Student: The site on this target, an Agenet domain-containing protein from Lentzea, features a tryptophan on a strand, with another in a nearby loop.

The target sequence is MGNVVWLRPPDEEGPAPGRPCLVHSEDEWWEGTVVWEEARRQDGLWWGTATYRKRGEQVTEVHSQHDLRAR

The starting nanobody, numbered sequentially, is QVQLQESGGGLVQAGGSLRLSCTASGRTISTYAVGWFRQAPGKEREFVATVTWNGITTDYADSVKGRFTISRDNAKNTVYLQMNSLKPEDTAVYYCAAIDWIPTYDEEDYDYWGQGTQVTVSS

Tutor: The target's strand tryptophan is Trp36, which the binder's Trp53, Trp101 and Ile102 all touch. Every structure and outcome here is computed, and only experiments could confirm them.

Student: What does Thr52Tyr do in the binder's CDR2?

Tutor: It is expected to reduce affinity. Tyrosine keeps threonine's contact with target Trp46 and adds a hydrogen bond to Arg40. However, binder Ile56 and Thr57 lose target Glu38, and binder Asp59 loses its salt bridge to Arg40, suggesting the ring displaces its neighbours.

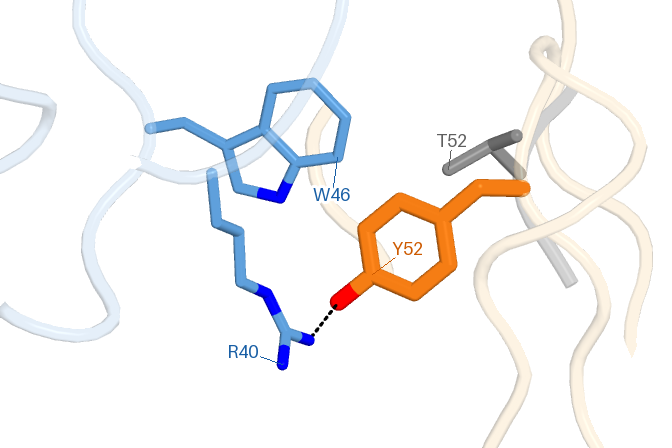
Thr52Tyr beside target Arg40 and Trp46, with the old side chain gray, the new orange and the target blue. Here and below, any dashes link polar atoms that lie close in one sampled model; a bond that most other predictions lack is treated as absent in the text.

Student: And Thr57Ser + Trp101Phe + Tyr105Arg, spanning CDR2 and CDR3?

Tutor: This design is inferior by the score. Ser57 drops the hydrogen bond to target Glu38's backbone, the smaller Phe101 misses target Arg19, Val34 and Leu68, and Arg105 gives up tyrosine's hold on target Arg40. Asp59's salt bridge also goes, so no single mutation can be blamed.

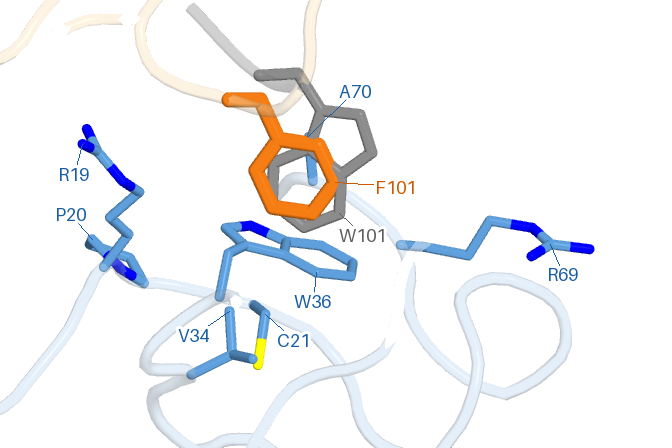
Trp101Phe among target Arg19, Cys21, Val34, Trp36, Arg69 and Ala70.

Student: What about Pro103Tyr in CDR3?

Tutor: It is expected to hurt badly. Proline rests against target Trp46, whereas the variant has no reliable predicted placement. Proline's compact, rigid ring may shape the loop in a way tyrosine cannot.

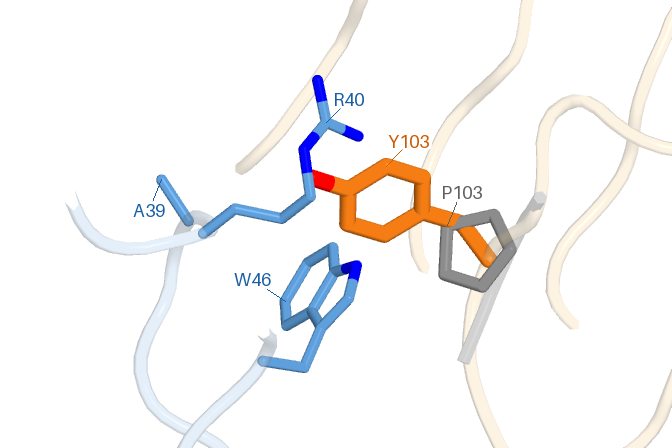
Pro103Tyr overlaid on the earlier pose, near target Arg40 and Trp46.

Student: How does Trp101Leu fare on its own?

Tutor: It is expected to reduce affinity sharply. Tryptophan spans target Arg19, Cys21, Val34, Trp36, Leu68, Arg69 and Ala70. With leucine the docking becomes uncertain, probably because it is too small to cover that surface.

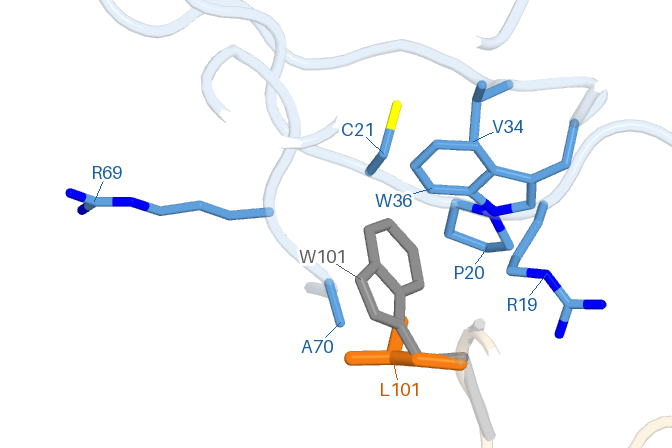
Trp101Leu overlaid on the earlier pose, among target Arg19, Val34 and Trp36.

Student: Back in CDR2, what of Asp59Leu?

Tutor: The design is far inferior by the score. Leucine cannot replace aspartate's salt bridge with target Arg40, and no dependable complex emerges. A greasy side chain seems unsuited to that charged neighbour.

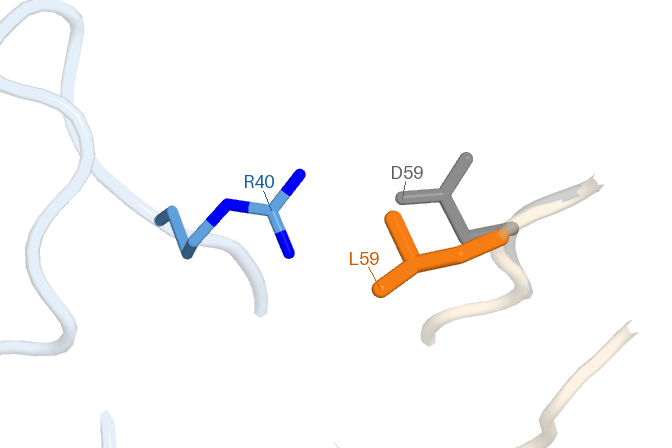
Asp59Leu overlaid on the earlier pose, facing target Arg40.

Student: What happens with Ile102Phe in CDR3?

Tutor: A large loss of affinity is expected. Isoleucine nestles against target Trp36, Trp46 and Gln65, but the variant cannot be placed with confidence. Phenylalanine is also hydrophobic, so shape is the likely problem.

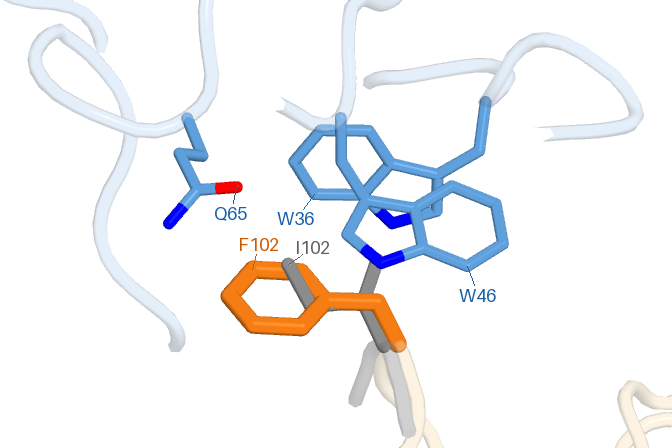
Ile102Phe with target Trp36, Trp46 and Gln65.

Student: And Thr31Trp + Ile56Asn + Thr57Arg, across CDR1 and CDR2?

Tutor: Together they are expected to hurt greatly. Originally, Thr31's backbone bonds to target Arg19, Ile56 touches Glu38, and Thr57 contacts Glu38 and Ala39. The variant's pose is unresolved. Arg57 might be repelled by target Arg40, but nothing isolates that effect.

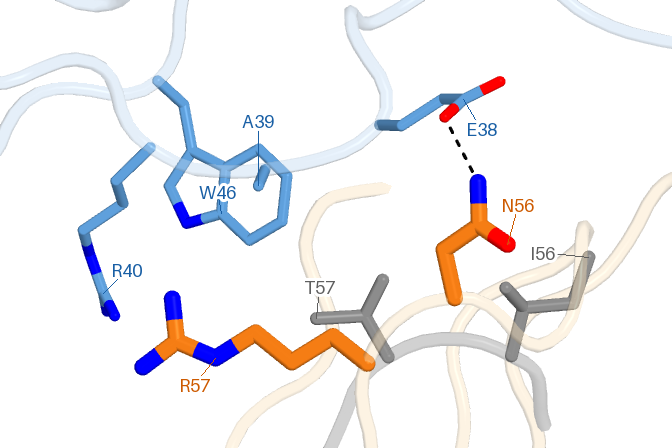
Thr57Arg and Ile56Asn near target Glu38, Ala39, Arg40 and Trp46.

Student: How about Ile56His + Trp101Asp + Tyr105Asp?

Tutor: This is much inferior by the score, with no trustworthy pose. It replaces the residue against target Glu38 and both aromatics covering Trp36 and Arg40. Aspartate seems a poor substitute for Trp101's broad ring, though the mutations cannot be separated.

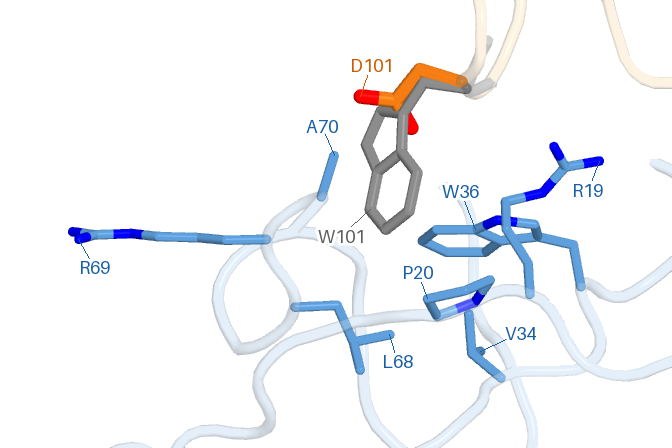
Trp101Asp overlaid on the earlier pose, among target Arg19, Val34, Trp36 and Leu68.

Student: What follows from Thr52Ser + Ile56Tyr + Ile102Thr?

Tutor: They are expected to reduce affinity severely. The original residues touch target Trp46, Glu38 and Trp36, and the new arrangement is uncertain. Polar Thr102 may suit the target's tryptophans poorly, or Tyr56 may be too bulky.

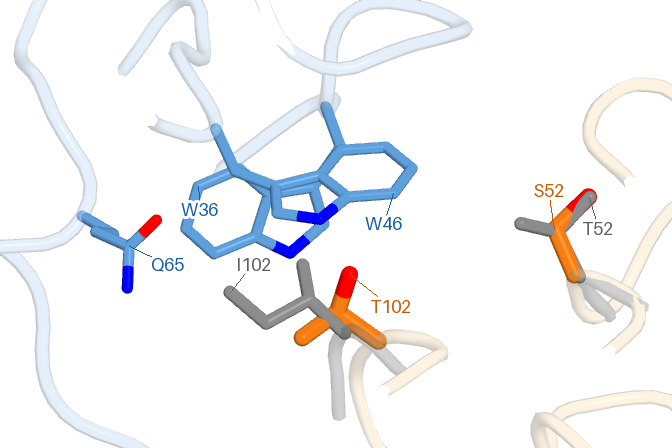
Ile102Thr and Thr52Ser overlaid on the earlier pose, near target Trp36, Trp46 and Gln65.

Student: And Trp101Val + Ile102Trp + Tyr105Glu, all in CDR3?

Tutor: These are expected to hurt heavily, leaving no convincing complex. Moving the large ring one position along probably spoils the fit around target Trp36, while Tyr105's ring is no longer available to Arg40.

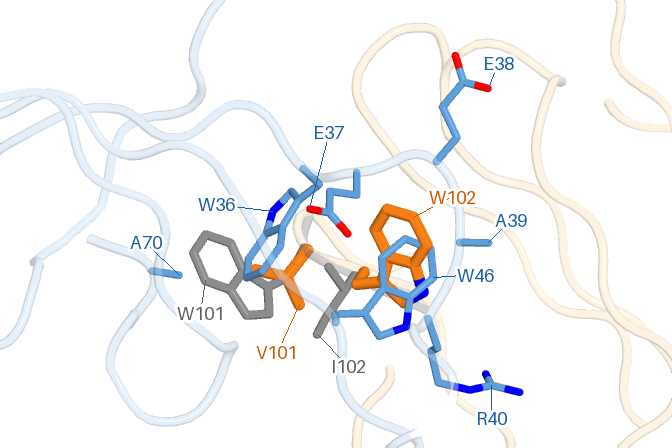
Trp101Val and Ile102Trp overlaid on the earlier pose, near target Trp36 and Trp46.

Student: What does Asn54Tyr do in CDR2?

Tutor: It is expected to enhance affinity. Asparagine has no stable contact, whereas tyrosine hydrogen-bonds to target Arg8 and lies against Pro9 and Glu38. The backbone at binder positions 53 and 54 also bonds to Glu38, as does Thr52. These gains apparently outweigh losing Asp59's salt bridge and Tyr105's hydrogen bond to Arg40. This becomes the best design so far.

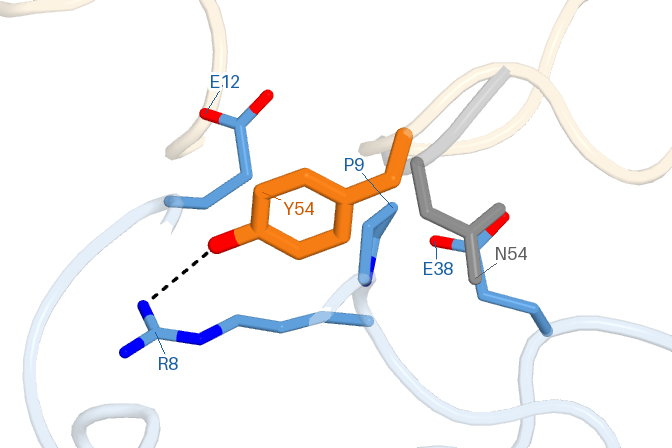
Asn54Tyr near target Arg8, Pro9 and Glu38, with the old binder overlaid on the new pose.

Student: Building on that, what about Thr57Ser alone?

Tutor: It is expected to help, and it carries forward. Threonine here bonds to target Glu38's backbone and touches Trp46, while serine instead rests on Ala39. Binder Thr52 gains packing on Glu38, and Trp53 on Trp46, so removing a methyl group may let the loop settle differently.

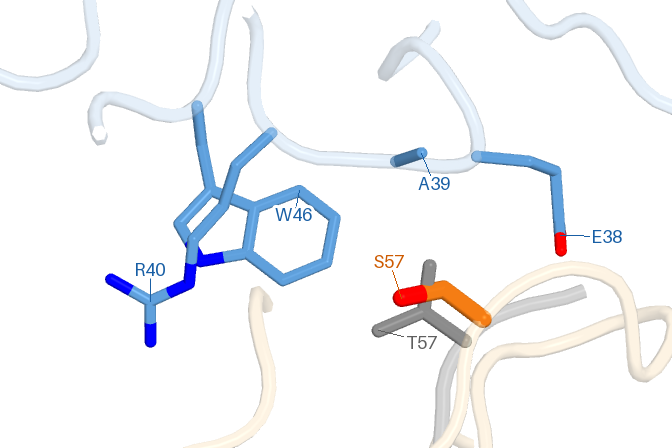
Thr57Ser beside target Glu38, Ala39, Arg40 and Trp46.

Student: Then how does Thr52Ser + Tyr54Ser + Ser57Asp compare?

Tutor: It is superior by the score and becomes the best design so far. Ser52 keeps target Trp46 but releases Glu38, and Ser54 leaves Arg8 and Pro9, only grazing Glu38. Asp57 adds packing on Trp46 and engages target Arg40 through both a salt bridge and a hydrogen bond to its backbone. Binder Thr58, Asp59 and Tyr105 also gain contacts with Arg40. Trading Glu38 for Arg40 plausibly explains the gain, though the credit belongs to the combination.

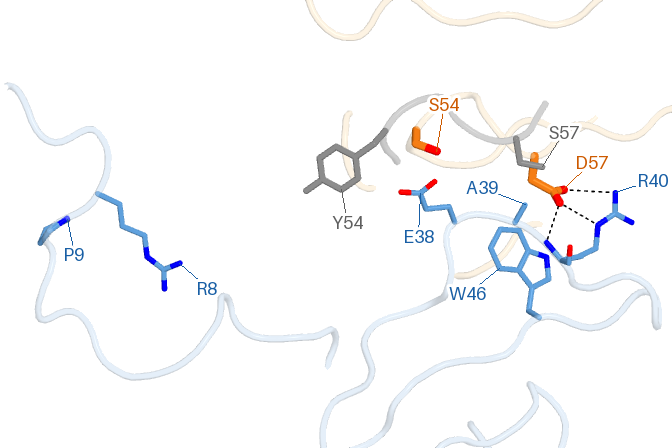
Ser57Asp and Tyr54Ser with target Arg8, Pro9, Glu38, Arg40 and Trp46.

Student: From there, what about Asp100Ile in CDR3?

Tutor: It is expected to reduce affinity greatly. Aspartate forms a salt bridge with target Arg19, which isoleucine cannot do, and the docking turns unreliable. That charge pair probably helps anchor the loop.

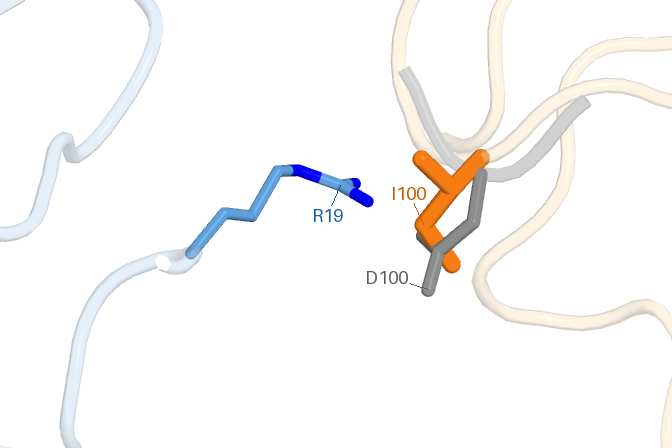
Asp100Ile overlaid on the earlier pose, facing target Arg19.

Student: And Thr31Asn in CDR1?

Tutor: It is about level by the score, so Thr31 stays. Both residues bond to target Arg19 through their backbone, which likely explains why the swap matters little.

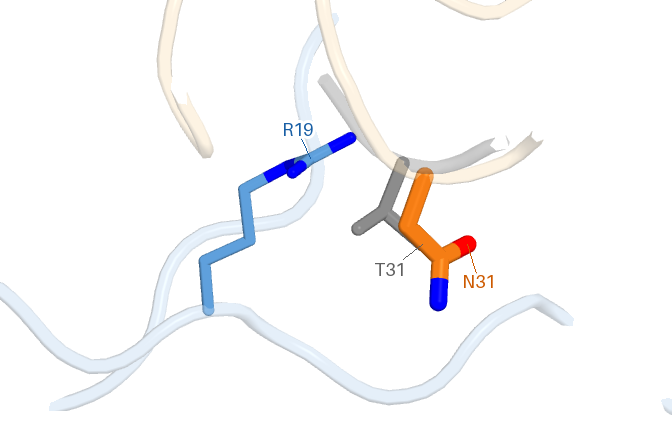
Thr31Asn beside target Arg19.

Student: What do Ser54Glu + Ile56Trp + Pro103Glu do?

Tutor: They are expected to hurt considerably, and the pose is indeterminate. Ser54 and Ile56 sit by target Glu38, and Pro103 against Trp46. Charge repulsion, crowding and a looser CDR3 could each contribute.

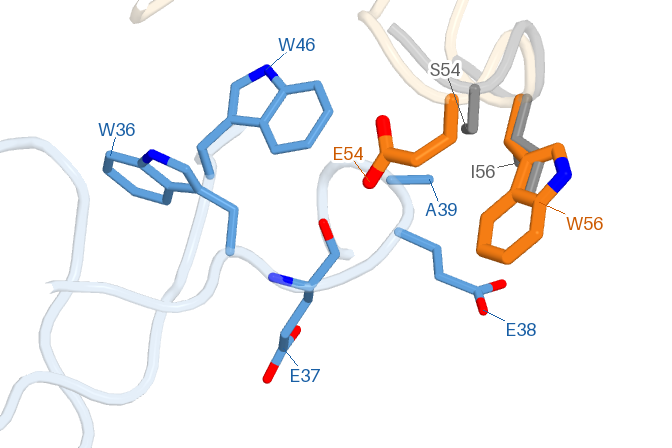
Ile56Trp and Ser54Glu overlaid on the earlier pose, near target Glu37 and Glu38.

Student: Which design is best overall?

Tutor: The one carrying Thr52Ser + Asn54Ser + Thr57Asp relative to the start. It is far superior by the score, with a confidently predicted interface.

Its sequence is QVQLQESGGGLVQAGGSLRLSCTASGRTISTYAVGWFRQAPGKEREFVATVSWSGIDTDYADSVKGRFTISRDNAKNTVYLQMNSLKPEDTAVYYCAAIDWIPTYDEEDYDYWGQGTQVTVSS

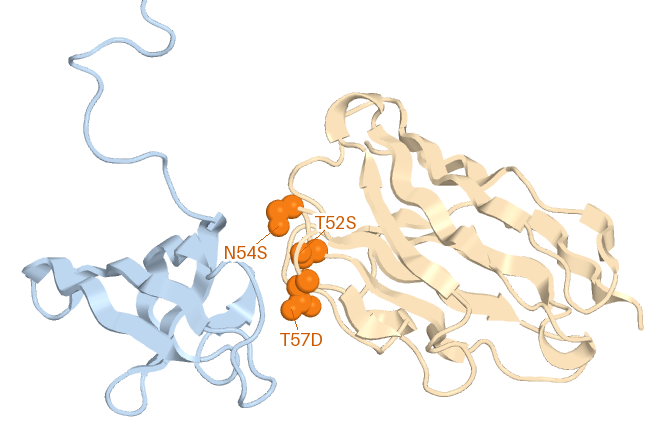
The final complex, with the target pale blue, the binder pale orange and the changed side chains as orange spheres.

Student: So what does this target want from a binder?

Tutor: The predictions favor a hydrophobic CDR3 core against target Trp36 and Trp46: broad tryptophan at binder position 101, branched isoleucine at 102 and compact proline at 103. Trp53 also touches both rings, though it is never varied.

Around that core, they favor acidic partners for the target's arginines. Asp100 pairs with Arg19, and in the final design Asp57 and Asp59 both form salt bridges with Arg40, supported by Tyr105 and Thr58's backbone. Position 52 appears to suit a small side chain, 54 accommodates tyrosine or serine depending on its neighbours, and 31 tolerates asparagine.

They argue against shrinking Trp101, placing aromatic rings at 52, 102 or 103, and replacing Asp59 or Asp100 with hydrophobic residues.